Designing a nanobody against a Pseudomonas adhesin

The target is an adhesin from Pseudomonas, or possibly one domain of it. The binder, a nanobody, meets it at a site made of strands and loops.

Target sequence: MVDIRRLPDGRTVWLKKGTDAAGLQHIYKRHEVDFVNKDISRNDISTVVMNALERGQVIGTNGSANVYRITYNGVEQNITVGVGSNGFVVRANPVSSWKPLP

Starting nanobody: QVQLVESGGGLVQPGGSLRLSCAASGFSVSSNNMNWYRQVPGQGLEWVTSIKPDGSLFYADSVKGRFTVSRDNPKSTVSLQMNSLKPEDTGVYYCMAYVRGYEPSPHWGQGTQVTVSS

In silico complex, binder last:
């Protein structure tokens, strides 16, 4: 278990090391470069993702997930995070565009 | 097809009350977390309240004691009773649900405007 958070809305979310298909290893494999390009080091990815779920402001959607706005090291970051029905984080990545709410 | 439609917004004086309704279709309100968010002008969305399938209720500190969320499963609706309204409660109120699937996706309604002004 890498991290666990209780969200204000009463959900509990978990980040596992996971596999190539889901979790932190999947995020590294698919998106580590994307995070690094936004000045989020590999070691900080797990914290940024879980902070986005816990403290981020929802600003819209990207595909099937919310986009969360968070400040990290003084810089605004927009992160999409997908969470499975069992509460485990499946995927996450920074985004530069999103669909605002109506 | 999943749809959420909010209603009941309007203009009210400080200290007044409003009751918002969220009509849901295409999924079960009793099987999903149901959520109210609000967008204050110039800011992102603020979480307001949630009701879980087991009936547990959760409120943001800013609305505790003034707002009550409820669910009517036969009517497929979720309601937000807002009492003792303040100017800072002004905003667009959205209903949101994570609809079941392998990766539940958020579905948002169109929003309903609440304006609290003297």
């Amino acid at each position: 278990m890498v991290d666990i958070r209780r969200l204000p809305d009463g959900r509990t979310v978990w980040l596992k090391k996971g596999t190539d298909a889901a979790g932190l290893q999947h995020i590294y494999k698919r998106h580590e470069v994307d995070f690094v390009n936004k000045d989020i080091s590999r070691n900080d990815i797990s914290t940024v993702v879980m902070n986005a779920l816990e403290r981020g402001q929802v600003i819209g959607t990207n595909g099937s997930a919310n986009v969360y706005r968070i400040t990290y090291n003084g810089v605004e970051q927009n992160i999409t995070v997908g969470v499975g029905s069992n509460g485990f984080v499946v995927r996450a990545n920074p985004v530069s565009s999103w669909k605002p709410l109506p | 097809q999943v749809q959420l439609v909010e209603s009941g917004g309007g203009l009210v004086q400080p200290g007044g009350s409003l009751r918002l309704s969220c009509a849901a279709s295409g999924f079960s309100v009793s099987s999903n977390n149901m959520n109210w968010y609000r967008q204050v002008p110039g800011q992102g969305l603020e979480w307001v309240t949630s009701i879980k399938p087991d009936g547990s209720l959760f409120y943001a500190d800013s609305v505790k004691g003034r707002f009550t969320v409820s669910r009517d499963n036969p009517k497929s609706t979720v309601s937000l009773q807002m009492n003792s309204l303040k100017p800072e409660d002004t905003g667009v109120y959205y209903c949101m649900a994570y609809v079941r699937g392998y990766e539940p996706s958020p579905h948002w309604g169109q929003g309903t405007q609440v304006t609290v002004s003297s």

Residues are numbered sequentially along each chain, not by an antibody scheme. The site includes the target's Pro8 to Arg11, Val58, Ser64 to Asn66, Gly82 to Ser85, Val90, Arg91, Leu101 and Pro102. All structures and outcomes here are a model's predictions, plausible but untested by experiment. Each candidate changes the running best, initially the starting nanobody, and is compared with it.

1. What does arginine do in place of Pro106, in the binder's CDR3 loop? The candidate is a far poorer predicted binder. Proline rests against the target's Ala65 and Asn66, whereas with arginine the model finds no reliable placement for the nanobody. A long, charged side chain may be a bad substitute for a compact ring that also stiffens the loop.

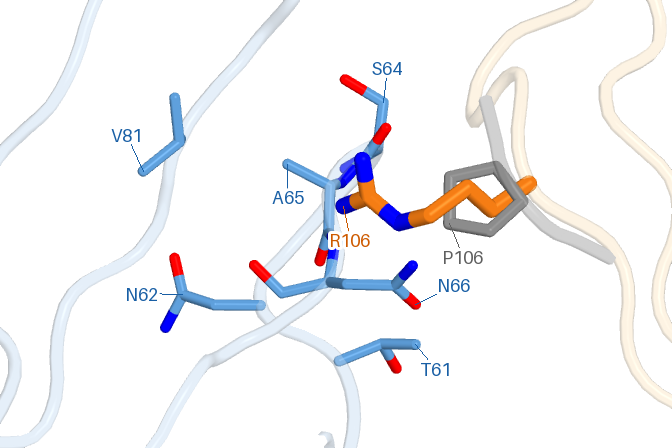
Arginine (orange) in place of Pro106 (gray), laid onto the earlier pose, with target residues including Ala65 and Asn66 in blue. Here and below, any dashes link polar atoms that lie close in one sampled model; the discussion ignores those that don't recur across predictions.

2. How does isoleucine fare in place of the binder's Pro106? This gives a poorer predicted binder, though the loss is smaller than with arginine. The pose is again uncertain. Isoleucine is nonpolar, so an oily side chain alone seems insufficient beside the target's Ala65 and Asn66, and proline's shape or rigidity may matter.

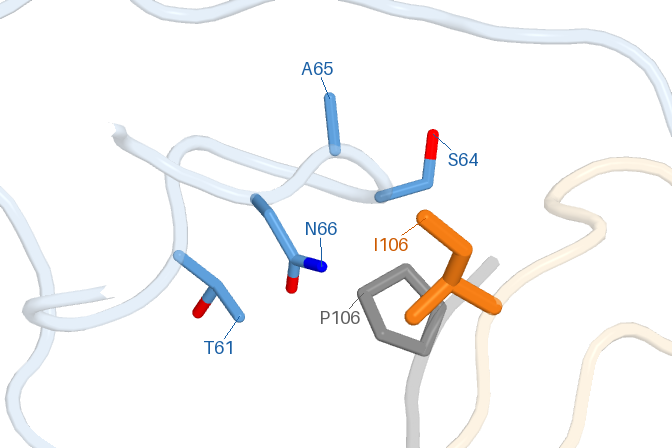
Isoleucine in place of Pro106, with the target's Ser64, Ala65 and Asn66.

3. What happens with serine in place of Lys52, in CDR2? The result is a much poorer predicted binder, with no dependable pose. Lysine lies against the target's Gly10 and hydrogen bonds to its backbone. Serine can also donate a hydrogen bond, but is probably too short to do so here.

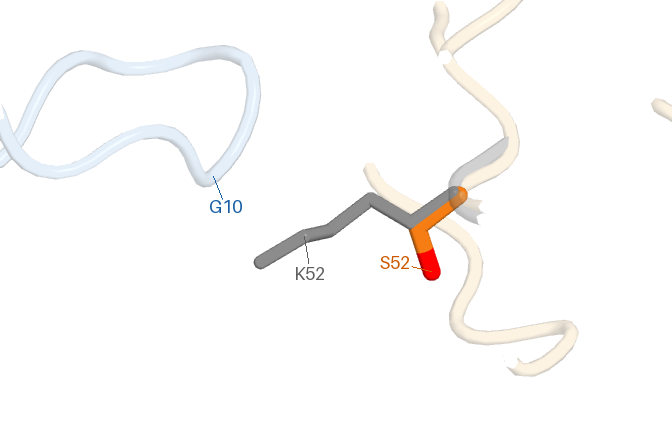
Serine in place of Lys52, laid onto the earlier pose, with the target's Gly10.

4. What about glutamine in place of Phe58, also in CDR2? It makes a far poorer predicted binder, which the model cannot place with confidence. The phenylalanine ring covers the target's Asp9 and Gly10. Glycine leaves the backbone exposed, and a flat ring probably lies on it better than a flexible, polar side chain can.

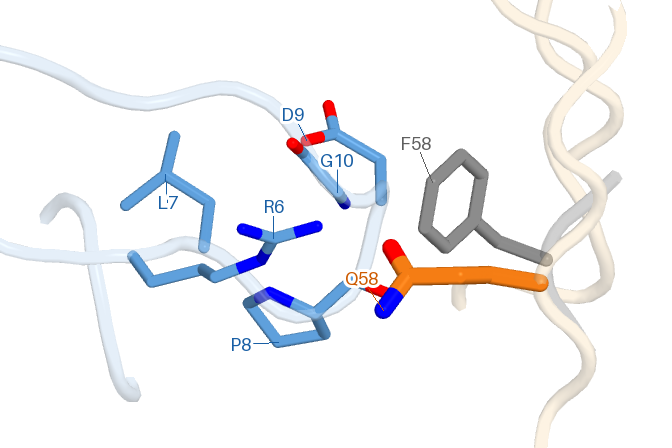
Glutamine in place of Phe58, with the target's Arg6 to Gly10.

5. How does isoleucine do in place of Tyr98, in CDR3? This candidate is a much poorer predicted binder. Tyrosine leans on the target's Arg11 and hydrogen bonds to both Arg11 and Asn66, while the isoleucine version has no trustworthy pose. Isoleucine lacks the hydroxyl and the aromatic face, a common partner for arginine, and either could be missed.

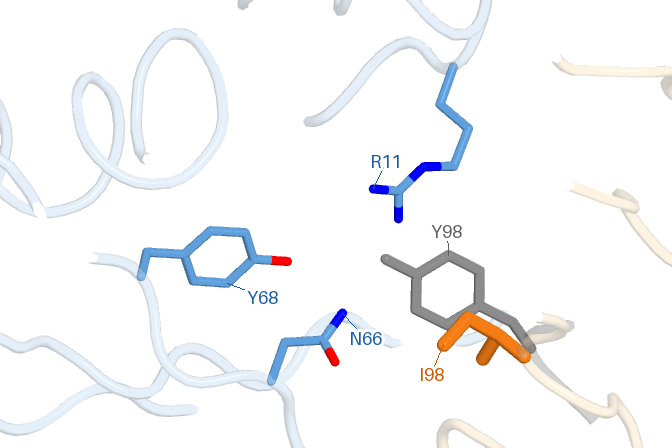
Isoleucine in place of Tyr98, laid onto the earlier pose, with the target's Arg11, Asn66 and Tyr68.

6. What comes of lysine in place of Glu103, in CDR3? The outcome is a far poorer predicted binder, whose position is uncertain. Glutamate touches the target's Gly82 and forms a salt bridge with its Arg91. Lysine cannot make that bridge and would probably be repelled by the arginine.

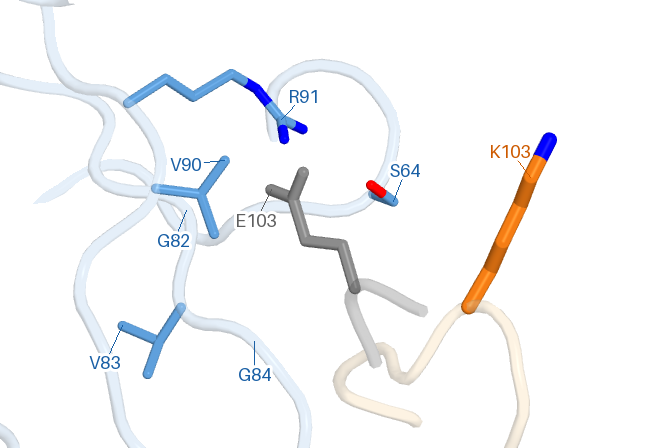
Lysine in place of Glu103, with the target's Gly82 to Gly84 and Arg91.

7. And aspartate in place of the binder's Glu103? It too is a much poorer predicted binder without a reliable pose. Aspartate keeps the negative charge but is one carbon shorter, which suggests that pairing with the target's Arg91 takes reach as well as charge.

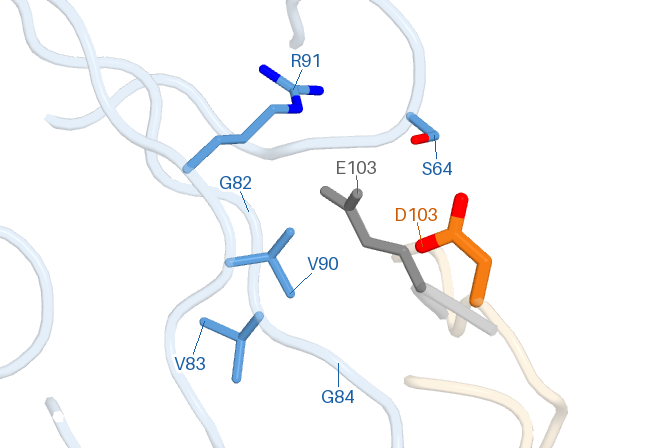
Aspartate in place of Glu103, with the target's Gly82 to Gly84 and Arg91.

8. What is the effect of methionine in place of the binder's Tyr98? A far poorer predicted binder results, and its placement is unresolved. Methionine is longer and more flexible than isoleucine, but likewise has no ring or hydroxyl to offer the target's Arg11 and Asn66. These candidates cannot tell us which feature matters more. The starting nanobody remains the running best.

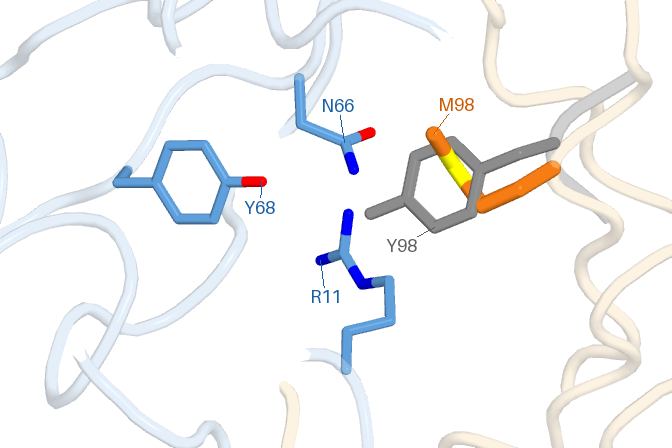
Methionine in place of Tyr98, laid onto the earlier pose, with the target's Arg11, Asn66 and Tyr68.

9. What does leucine do in place of Pro104, in CDR3? The candidate is a far better predicted binder and becomes the running best. Proline sits against the target's Gly84 and Ser85. Leucine keeps the Ser85 contact and adds a hydrogen bond between its own backbone and that of the target's Val83. Proline has no backbone NH to donate, so the gain may owe more to the freed backbone than to leucine's side chain.

The binder's Gly101 also gains a backbone hydrogen bond to the target's Ser85. In the framework, Leu45 loses its backbone bond with the target's Val58, and Gln110 its contact with the target's Pro102.

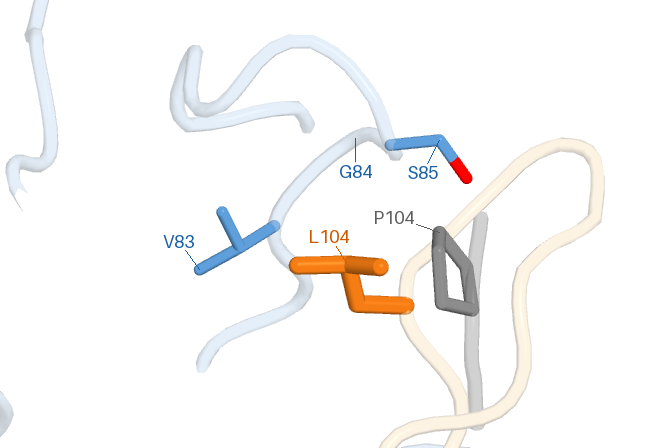
Leucine in place of Pro104, with the target's Val83, Gly84 and Ser85.

10. How does glutamine fare in place of Asn33, in CDR1? This is a better predicted binder, and it is carried forward along with Leu104. Asparagine only grazes the target's Arg11, whereas glutamine lies against it and hydrogen bonds to the target's Asp9. The extra carbon seems to bring the same amide group within reach. The binder's Glu103 also picks up contact with the target's Gly82.

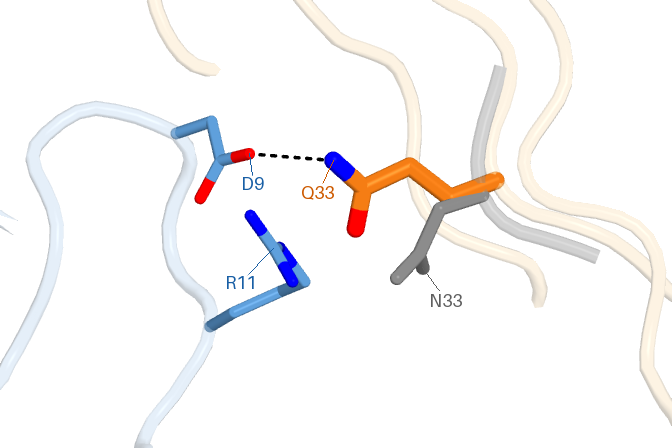
Glutamine in place of Asn33, with the target's Asp9 and Arg11.

11. What does aspartate in place of the binder's Glu103 do alongside Gln33 and Leu104? Once more it yields a much poorer predicted binder. Glutamate rests on the target's Gly82 and Val83 and pairs with Arg91, but aspartate loses the salt bridge and merely brushes Val83 to Ser85 and Val90. This supports the idea that length matters. New backbone hydrogen bonds, from the binder's Gly44 and Leu45 to the target's Gln57 and Val58 respectively, do not make up the loss.

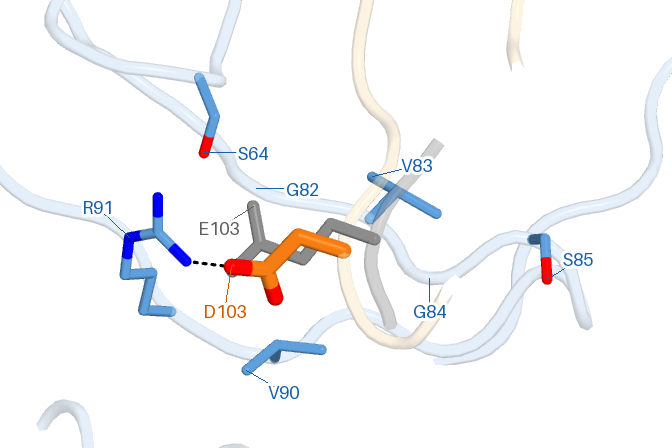
Aspartate in place of Glu103, with the target's Gly82 to Ser85, Val90 and Arg91.

12. What about isoleucine in place of Tyr102, in CDR3? It is about as good a predicted binder as the running best, which stays unchanged. Tyrosine contacts the target's Val90, while isoleucine only skims Gly84 and Ser85. Meanwhile the binder's Arg100 gains a hydrogen bond to the backbone of the target's Ser85. Either the Val90 contact contributes little, or the new bond offsets its loss.

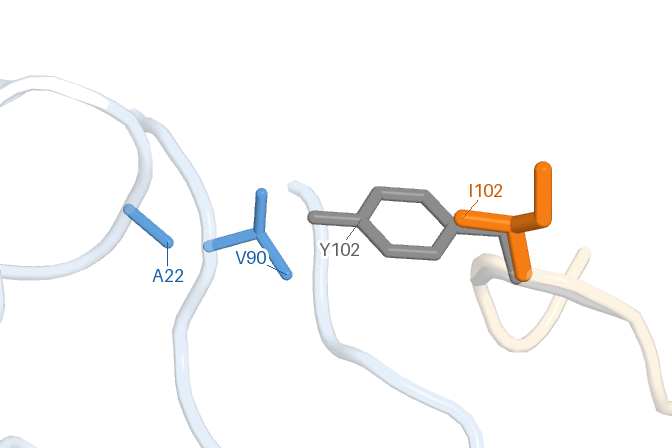
Isoleucine in place of Tyr102, with the target's Ala22 and Val90.

13. What happens with valine in place of Ser50, in CDR2? The change produces a far poorer predicted binder. Both residues touch the target's Asp9, so that contact does not explain the drop. The binder's Lys52 no longer lies against the target's Gly10, however. Valine's branched, nonpolar side chain may crowd this loop or sit badly beside the charged aspartate.

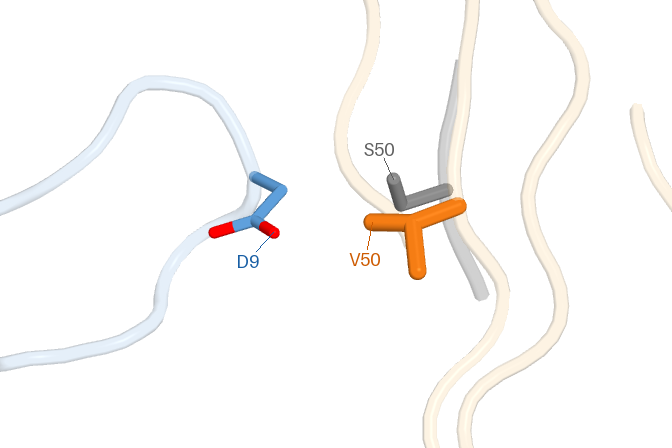
Valine in place of Ser50, with the target's Asp9.

14. How does glutamate do in place of Gly101, in CDR3? This candidate is a much poorer predicted binder. Glycine's backbone hydrogen bonds to the target's Ser85, whereas glutamate makes no lasting contact. The binder's Gln33 also loses its hold on the target's Asp9 and Arg11, and Glu103 its contact with Gly82, although Leu45 regains its backbone bond with Val58. Such scattered effects suggest that the whole nanobody shifts.

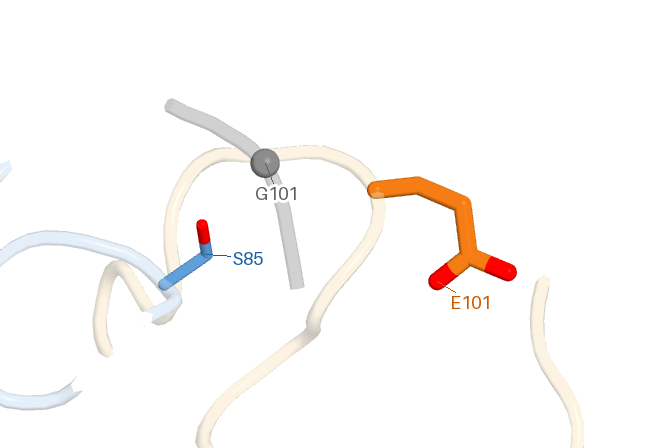
Glutamate in place of Gly101, with the target's Ser85.

15. What comes of glycine in place of the binder's Pro106? It is a poorer predicted binder. Glycine forms a backbone hydrogen bond with the target's Ser64 but gives up proline's contacts with Ala65 and Asn66, and the binder's Glu103 slips off the target's Val83. As with arginine and isoleucine, the missing ring is a plausible cause. Freeing a proline's backbone does not always pay.

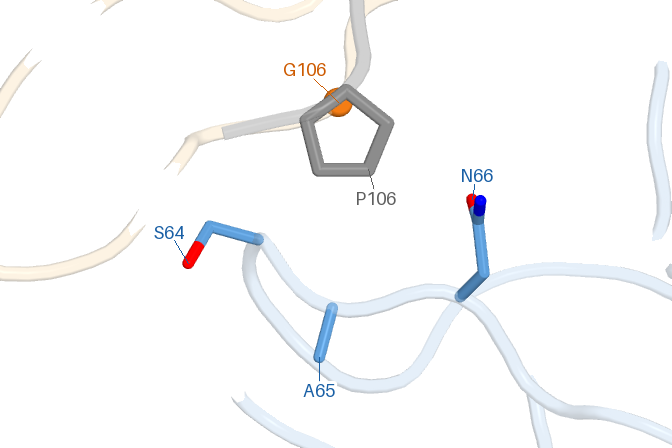
Glycine in place of Pro106, with the target's Ser64, Ala65 and Asn66.

16. What does serine do in place of the binder's Gly101? The result is a poorer predicted binder, though less so than with glutamate. The backbone bond to the target's Ser85 survives and the binder's Leu45 regains its bond with Val58, so the contacts do not account for the loss. The loop may need a backbone shape that comes most easily to glycine.

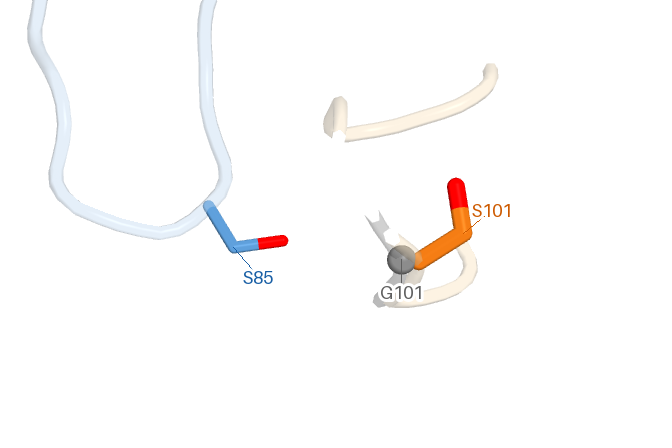
Serine in place of Gly101, with the target's Ser85.

The best design overall is candidate 10, with glutamine in place of Asn33 and leucine in place of Pro104. It is a far better predicted binder than the starting nanobody, and the model is confident of its interface.

Final nanobody: QVQLVESGGGLVQPGGSLRLSCAASGFSVSSNQMNWYRQVPGQGLEWVTSIKPDGSLFYADSVKGRFTVSRDNPKSTVSLQMNSLKPEDTGVYYCMAYVRGYELSPHWGQGTQVTVSS

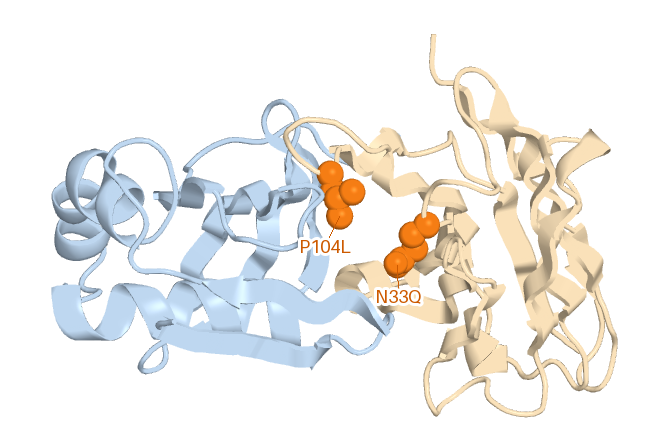
The final complex, with the target in pale blue, the binder in pale orange and the changed side chains as orange spheres.

What does this target want from a binder? Around its Asp9, Gly10 and Arg11, the predictions favor glutamine's reach at binder position 33, a small serine at 50, a long lysine at 52, and aromatic rings from Phe58 and Tyr98. Along the target's Gly82 to Ser85 and Arg91, they favor glycine at binder position 101, glutamate at 103 for the salt bridge, and leucine at 104, probably for its backbone hydrogen bond. Proline is preferred at 106, against the target's Ala65 and Asn66, while 102 accepts tyrosine or isoleucine.

The framework's Leu45, Tyr94 and Trp108 gather on the target's Leu101, and Trp47 on its Pro8 and Asp9, but no candidate tests them. The predictions argue against shortening the binder's Lys52 or Glu103, reversing the latter's charge, removing the rings at 58, 98 or 106, and adding bulk at 50 or 101.